Scientist: The target is the bacterial sulfur reduction protein DsrE: MASCRNPRGSRWGLRPGTVAPGGGEAFKPFFVEAAVAERYLLIITHAKDDEDRANAALAFAAALAADGHEVAIFFLFEGANLARRGVAETIAGRNYAPVRDLLPLLRDAKVELMVCGACAKTYAIGAAELIEGCKIVQIPTVTALMAGRQTLTF

The starting minibinder is: GEEEIYREGARDLTPAQRLFFDIVRRFFERAKRKGDKREAERRLEDLLSSSADEKVVRRAREAMRRVLAQ

Backbone model:
């Protein structure tokens, strides 16, 4: 029933250094601060089993990259299927730009794409079947990347 | 100004189309700020080439080329 749960429990704009509007700034004066690059790791755990979550995750990645942030994506569990060519192109959540339109944006922004080796084996996804730029990695590689990054799980 | 051009370009887009338009706009504006108009135009065409949505592609191309002409 809950339509939207905030995964971090935070309200938009209340975290230090993010949006605290000041004197009619409504973000605009701090657009310079918004250009400070942050580092993000997005763990994406859905594909056709939940197209809205899968699509939203990739839309977040594209928007963060468009804002100049460093973005890495780790496909895990069902999300490993997003890394398979032919599957990702079919994902279209409600009211999102479809994944087929988002993937080239991520590639152009050089967003790092990684898929869990165990999950790739489970779904029989070989390296030749991966979307462009996606690498098969093991979990320790990903946990080493978590240091110094904000991690979001979709 | 530029904001009005973008507002007009996004007119009557669906939420999905608007999301794509806005993301492409942000990539484009970053390329433009680097001061290379030709590179920004090349980047725009690369970003748009993957979408099969003719309306949003036309709107984005038109708006951003007008911004470059400023």
């Amino acid at each position: 029933m809950a339509s939207c749960r905030n995964p971090r429990g935070s309200r938009w704009g209340l975290r230090p250094g993010t949006v605290a509007p000041g004197g009619g700034e409504a973000f605009k004066p701090f657009f310079v601060e918004a250009a400070v690059a942050e580092r993000y790791l997005l763990i994406i755990t859905h594909a056709k089993d939940d197209e809205d979550r899968a699509n939203a995750a990739l839309a977040f990645a594209a928007a963060l990259a468009a804002d100049g942030h460093e973005v890495a994506i780790f496909f895990l569990f069902e999300g490993a299927n997003l890394a398979r060519r032919g599957v990702a192109e079919t994902i279209a959540g409600r009211n999102y730009a479809p994944v087929r339109d988002l993937l080239p944006l991520l590639r152009d922004a050089k967003v790092e794409l990684m898929v869990c080796g165990a999950c790739a084996k489970t779904y029989a996804i070989g390296a030749a079947e991966l979307i462009e730029g996606c690498k098969i990695v093991q979990i320790p590689t990903v946990t080493a990347l978590m240091a110094g990054r904000q991690t979001l799980t979709f | 100004g530029e904001e009005e051009i973008y507002r007009e370009g996004a007119r009557d887009l669906t939420p999905a189309q608007r999301l794509f338009f806005d993301i492409v706009r942000r990539f484009f504006e970053r390329a433009k700020r680097k001061g290379d108009k030709r590179e920004a135009e090349r980047r725009l065409e690369d970003l748009l080439s993957s979408s099969a949505d003719e309306k949003v592609v036309r709107r984005a191309r038109e708006a951003m080329r007008r911004v470059l002409a400023q």

Colleague: All structures and outcomes here come from computation and may not reflect real binding.

Scientist: Explain how R26->Q in the binder changes binding to the target.

Colleague: It is predicted to erode binding severely. R26, on the binder's second helix, lies against the target's A66 and forms a salt bridge with its D67. Glutamine is shorter and uncharged, and the mutant cannot be placed reliably on the target, which suggests that the bridge anchors it. The starting design stays.

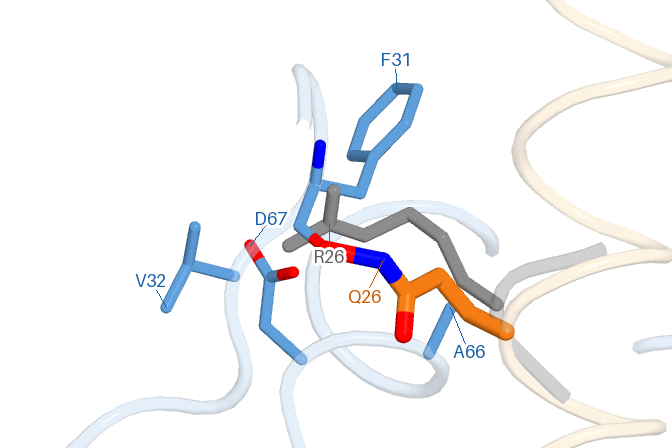
R26->Q near the target's F31, A66 and D67, with the old side chain gray, the new one orange and target residues blue. Each close-up shows one of several predicted models, with close polar atoms joined by dashes; some don't hold up in repeat predictions, and the text doesn't count them.

Scientist: Should I expect P15->Y, L19->Q, F20->L and V24->I together to boost binding?

Colleague: Yes, a boost is predicted. All lie on the second helix. Q19 keeps leucine's contact with the target's Y96 and adds a hydrogen bond to the backbone of its A97. Y15 and I24 still meet the target's N95 and L105, respectively, while L20 no longer reaches L105. The binder also shifts, so no single change can take the credit. This becomes the best design so far, and each new mutant builds on whichever design holds that place.

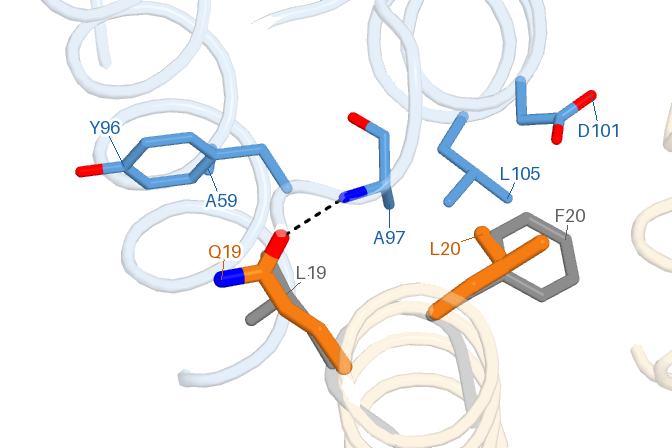
L19->Q and F20->L with the target's Y96, A97, D101 and L105.

Scientist: Could A16->R strengthen the binder's hold on the target?

Colleague: No, it is predicted to reduce binding. Either side chain on this part of the second helix touches the target's N95 and Y96, so the contacts don't explain the decline. A long, charged residue may fit poorly so close to that loop. A16 stays.

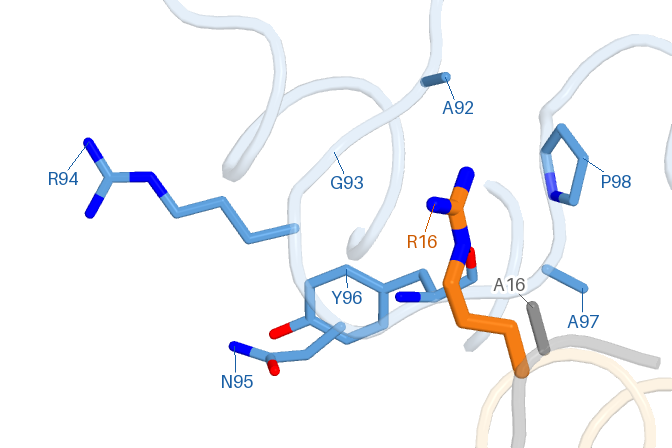
A16->R beside the target's N95, Y96 and A97.

Scientist: Rate Q19->M as positive, negative, or null for affinity.

Colleague: Null, by the predictions. Methionine gives up the hydrogen bond to the target's A97 backbone but rests against both Y96 and A97. Nonpolar contact may roughly make up for the lost bond. Q19 stays.

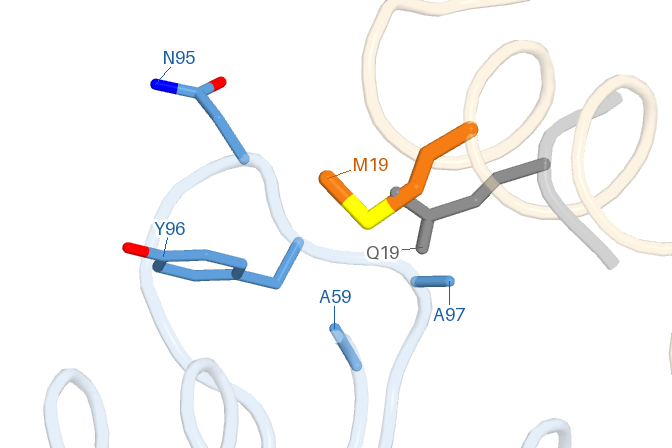
Q19->M beside the target's Y96 and A97.

Scientist: How do L44->M and A52->R affect binding?

Colleague: They are predicted to boost it. Position 44, on the third helix, has no lasting target contact either way. In the following loop, A52 only grazes the target's D101, whereas R52 hydrogen-bonds to it through the backbone. The binder's R30 and R33 also pick up the target's E33, with R30 forming a salt bridge. These contacts may explain the gain, though neither change is isolated. Both are carried forward.

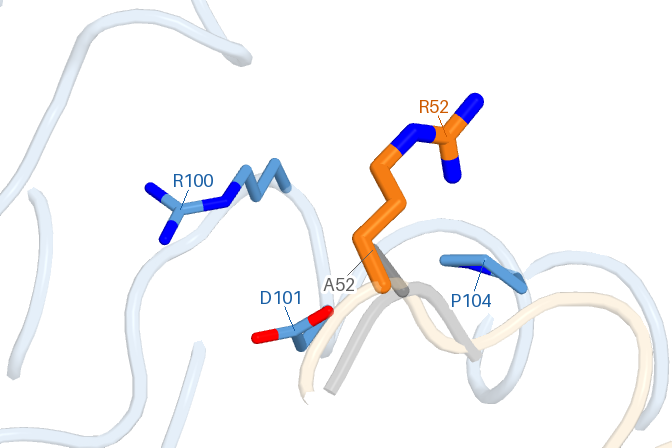
A52->R near the target's R100, D101 and P104.

Scientist: Should I expect a boost from I23->V, R26->Q, R43->E and D53->M?

Colleague: No, expect a steep decline, with no dependable placement on the target. Valine shortens the side chain touching the target's A62, and D53 was only marginally in contact. Arginines 26 and 43 lose their salt bridges to the target's D67 and D108, and E43 brings a like charge instead. R26->Q is damaging alone, so the others' shares are unclear. None is kept.

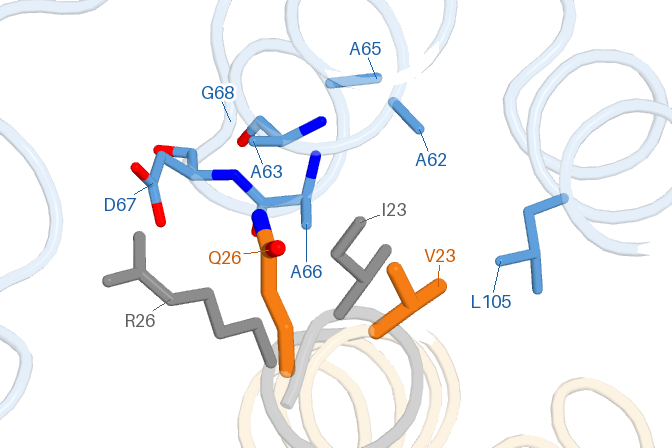
R26->Q and I23->V, laid onto the earlier design's pose, near the target's A62, A66 and D67.

Scientist: Could I24->F, K32->R, R33->L and S50->V tighten binding?

Colleague: No, they are expected to weaken it greatly. F24 still touches the target's L105, and position 32 stays off the interface. But L33 cannot keep arginine's salt bridge to the target's E33, and V50 loses serine's contact with its P104. The binder shifts, and its R30 also lets go of E33. The blame can't be divided from this mutant, which is dropped.

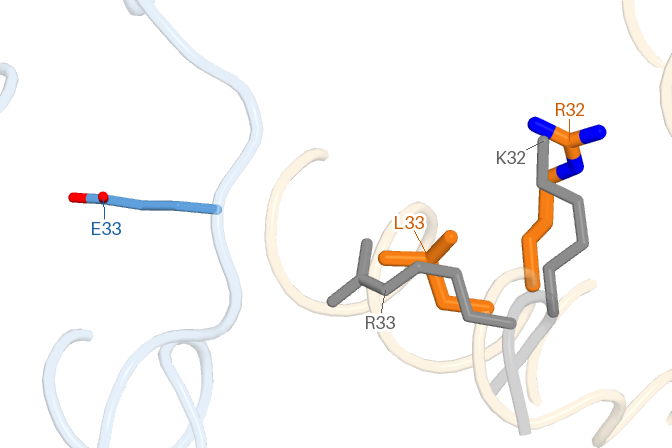
R33->L and K32->R with the target's E33.

Scientist: Rate E3->K with F27->L for affinity.

Colleague: Negative, as modelled. F27, on the second helix, spans a nonpolar patch of the target's A65, A66, L105 and A109. The smaller leucine reaches only A66 and L105. E3, on the first helix, has just a glancing contact, which lysine loses, so poorer coverage of the patch seems the likelier cause. Neither is kept.

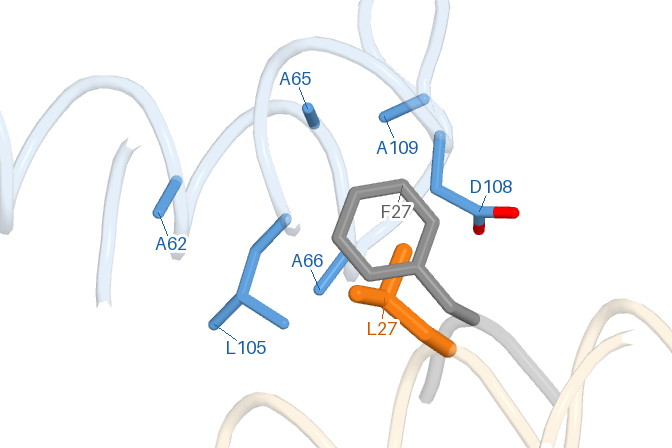
F27->L among the target's A65, A66, L105 and A109.

Scientist: What do Y15->D, Q19->L, R26->A and R43->S do to binding?

Colleague: They are predicted to erode it badly, leaving no credible bound arrangement. Y15 only brushed the target's N95, but leucine cannot make Q19's side-chain hydrogen bond to the A97 backbone. The salt bridges to the target's D67 and D108 also become impossible, which plausibly matters most. The mutant is discarded.

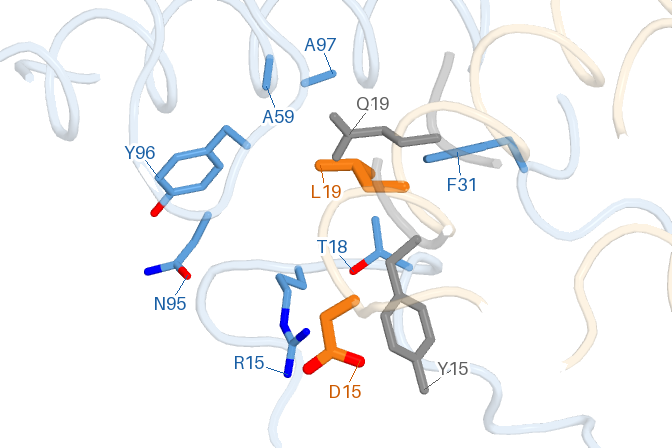
Q19->L and Y15->D with the target's N95, Y96 and A97.

Scientist: Should I expect L20->F to boost binding?

Colleague: Yes, a boost is expected. The restored phenylalanine keeps the contacts with the target's A97 and D101 and extends to L105, so its ring probably fills the space better. The binder's L47 gains the target's P104, and S51 hydrogen-bonds to D101, although R52 loses its own bond there and nears the like-charged R100. This hints that the earlier group containing F20->L improved despite that change. F20 joins the best design so far.

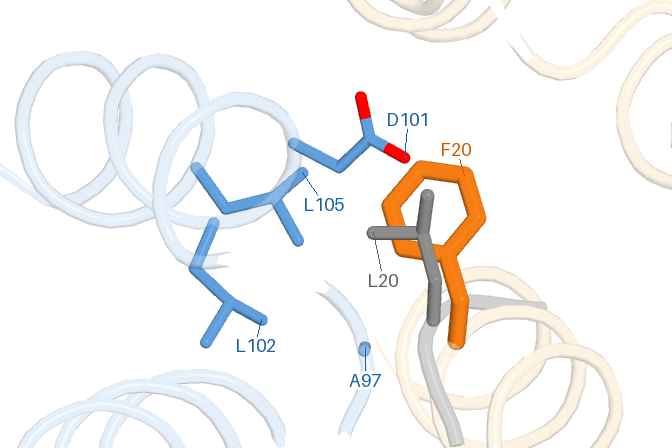
L20->F among the target's A97, D101, L102 and L105.

Scientist: Could R18->I, F20->I, R26->G and R33->A raise affinity?

Colleague: No, they are predicted to lower it sharply. Position 18 makes no lasting contact, but I20 retains only the target's D101, losing A97 and L105. G26 and A33 give up the salt bridges to the target's D67 and E33, and the binder shifts. Nonpolar contact and charge pairing suffer together, and nothing is kept.

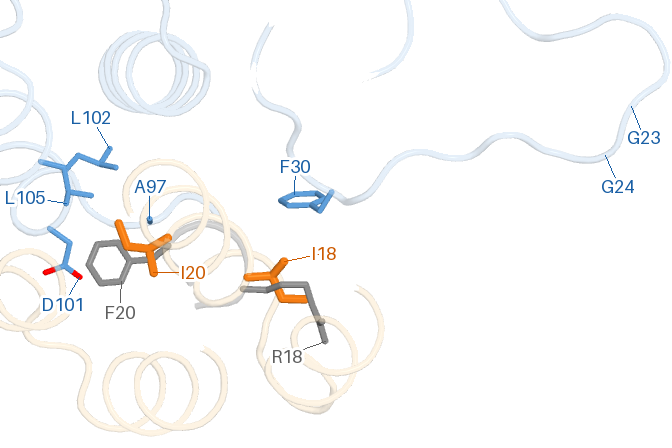
F20->I and R18->I with the target's A97, D101 and L105.

Scientist: Is S50->V positive, negative, or null for affinity?

Colleague: Strongly negative, by the predictions. S50, at the end of the third helix, only skims the target's D101 and P104. With valine, that contact goes, the binder shifts, and its L47 loses the target's P104, L105 and D108. A branched side chain may disturb how this helix sits, which could also have hurt the earlier mutant containing V50. S50 stays.

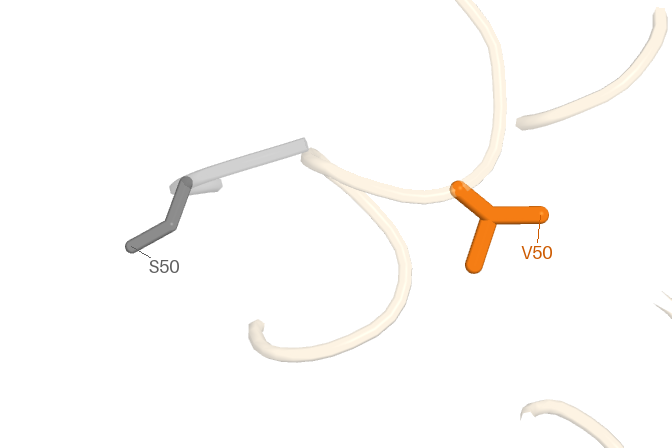
S50->V, with the old binder laid onto the new pose and no target residue near enough to draw.

Scientist: Explain briefly how R11->I, R26->H, R33->M and R43->F change binding.

Colleague: Predicted binding falls steeply, and no trustworthy complex emerges. R11 sits in a loop without steady target contact, but the other arginines pair with the target's D67, E33 and D108, respectively. Histidine is mostly neutral, and methionine and phenylalanine are nonpolar, so bulk apparently cannot replace charge. The arginines stay.

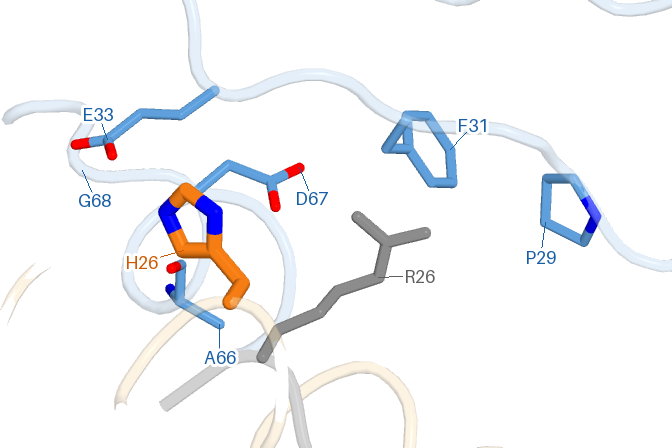
R26->H, laid onto the earlier design's pose, near the target's F31, A66 and D67.

Scientist: Should I expect R7->E, R11->L, R18->N and I23->L to help binding?

Colleague: No, expect a decline. Only position 23 touches the target steadily, and leucine there adds the target's A63 and L105 to A62. Yet the binder shifts, its F27 loses the target's A65, and its D53 approaches the like-charged D101. Replacing the arginines also makes the binder more negative, which may suit this acidic site poorly. The mutant is set aside.

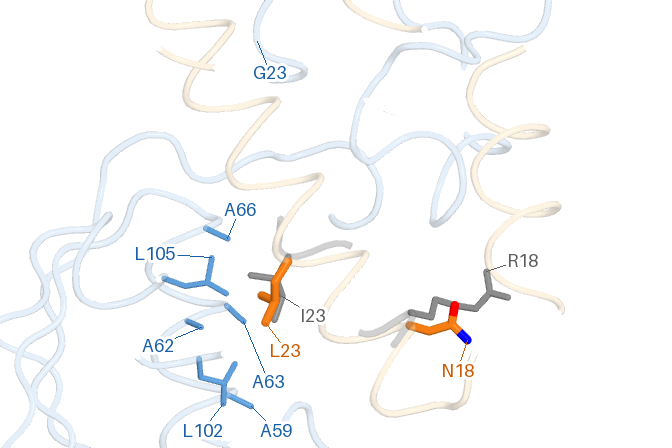
I23->L and R18->N with the target's A62, A63 and L105.

Scientist: Could R7->W and L47->F improve binding?

Colleague: No, they are expected to reduce it greatly. Position 7, on the first helix, stays clear of the target. F47 keeps the target's P104 and L105 but loses D108, while the binder shifts and Q19 loses its hydrogen bond. The ring may be too bulky here, though tryptophan could act indirectly. Neither is kept.

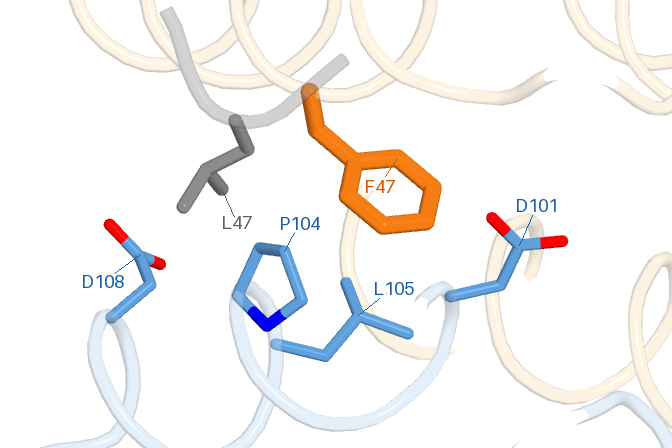
L47->F against the target's P104, L105 and D108.

Scientist: Rate Y15->P, K37->R, S51->R and R52->S for affinity.

Colleague: Very negative, as modelled. P15 only grazes the target's N95, and position 37 stays out of contact. S52 replaces a like-charge encounter with hydrogen bonds to the target's R100 and D101. However, R51 loses serine's bond to D101, and the binder's L47 comes away from the target. Those losses may outweigh the new bonds. None is carried forward.

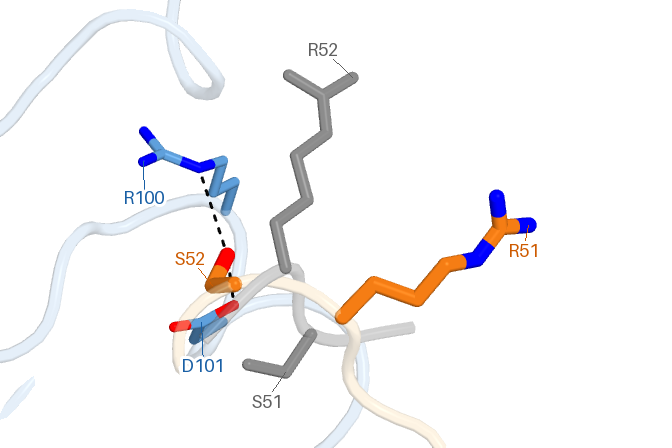
R52->S and S51->R beside the target's R100 and D101.

Scientist: How do A16->T, F20->M, F27->I and R33->Y alter binding?

Colleague: They are expected to erode it heavily. T16 adds the target's A97, and M20 keeps phenylalanine's partners. But I27 misses the target's A65 and A109, as leucine did, and Y33 trades the salt bridge with its E33 for contact with its F31. The binder shifts too. The pattern again suggests that position 27 needs its ring, and the mutant is dropped.

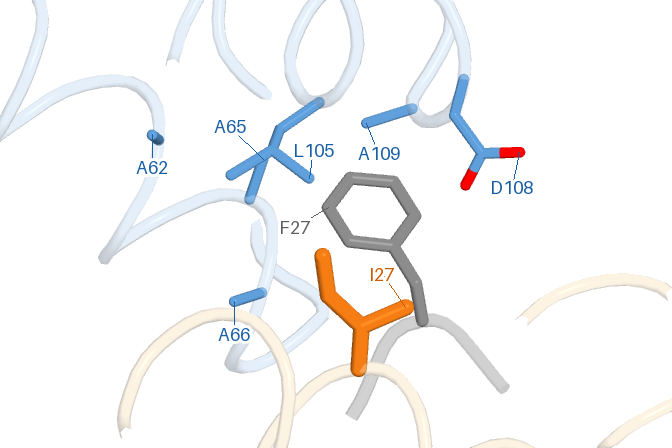
F27->I among the target's A65, A66, L105 and A109.

Scientist: Should I expect I23->L with R30->I to boost binding?

Colleague: No, expect a decline. I30 touches the target's A66 but gives up the E33 salt bridge and the G68 contact. L23 again reaches more of the target, and the binder's F27 again loses A65, so leucine may nudge that ring aside. Either change could be responsible, and neither is kept.

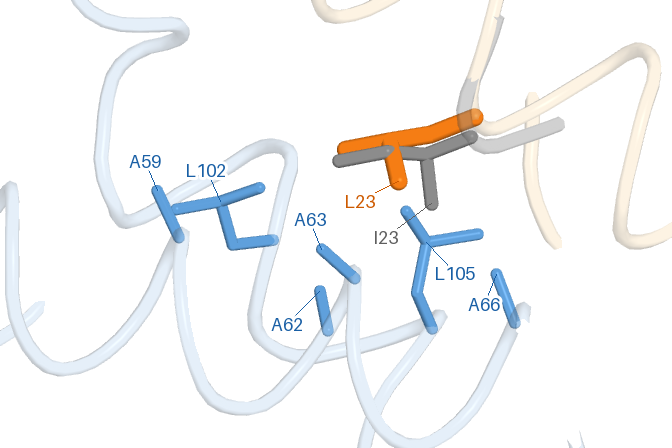
I23->L beside the target's A62, A63 and L105.

Scientist: Could D12->E and R30->K strengthen binding?

Colleague: No, they are predicted to reduce it. Loop position 12 makes no lasting contact. K30 stays positive but hydrogen-bonds to the target's A65 backbone, leaving E33 and G68. Arginine's reach and broad charged tip may matter as well as its charge. Neither is kept.

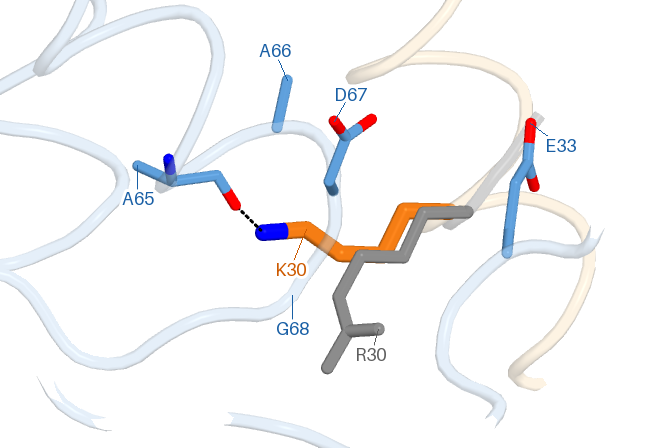
R30->K near the target's E33, A65 and G68.

Scientist: Which design comes out best overall?

Colleague: The one carrying P15->Y, L19->Q, V24->I, L44->M and A52->R, with F20 restored. It is predicted to bind far better than the start, with a confidently modelled interface. Its sequence is: GEEEIYREGARDLTYAQRQFFDIIRRFFERAKRKGDKREAERRMEDLLSSSRDEKVVRRAREAMRRVLAQ

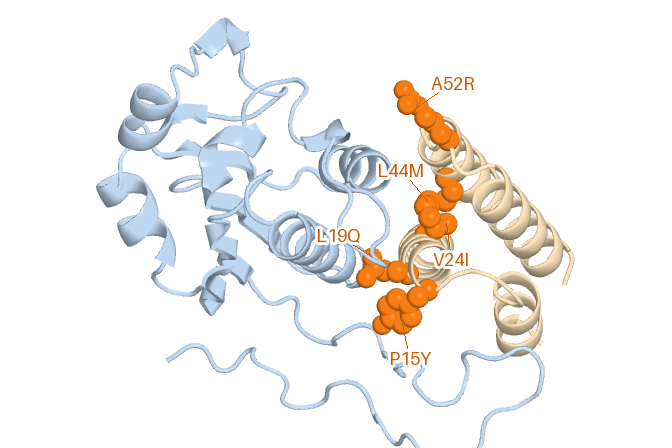
The final complex, with the target pale blue, the binder pale orange and side chains that differ from the start as orange spheres.

Scientist: What does this target want from a binder?

Colleague: The predictions favor a nonpolar center ringed by arginines. On the binder, F20 and F27 flank the target's L105 with aromatic rings, supported by I23, I24 and L47. R26 pairs with the target's D67, R43 with its D108, and R30 and R33 with its E33. The evidence is cleanest for R26, since the others change only in groups.

At the edges, the predictions favor a small residue at binder position 16, glutamine or methionine at 19, and serines at 50 and 51. They argue against removing the paired arginines, shrinking either phenylalanine, or adding bulk at 47 and 50. Extra contacts at one position seem worth little when they unseat the rest of the interface.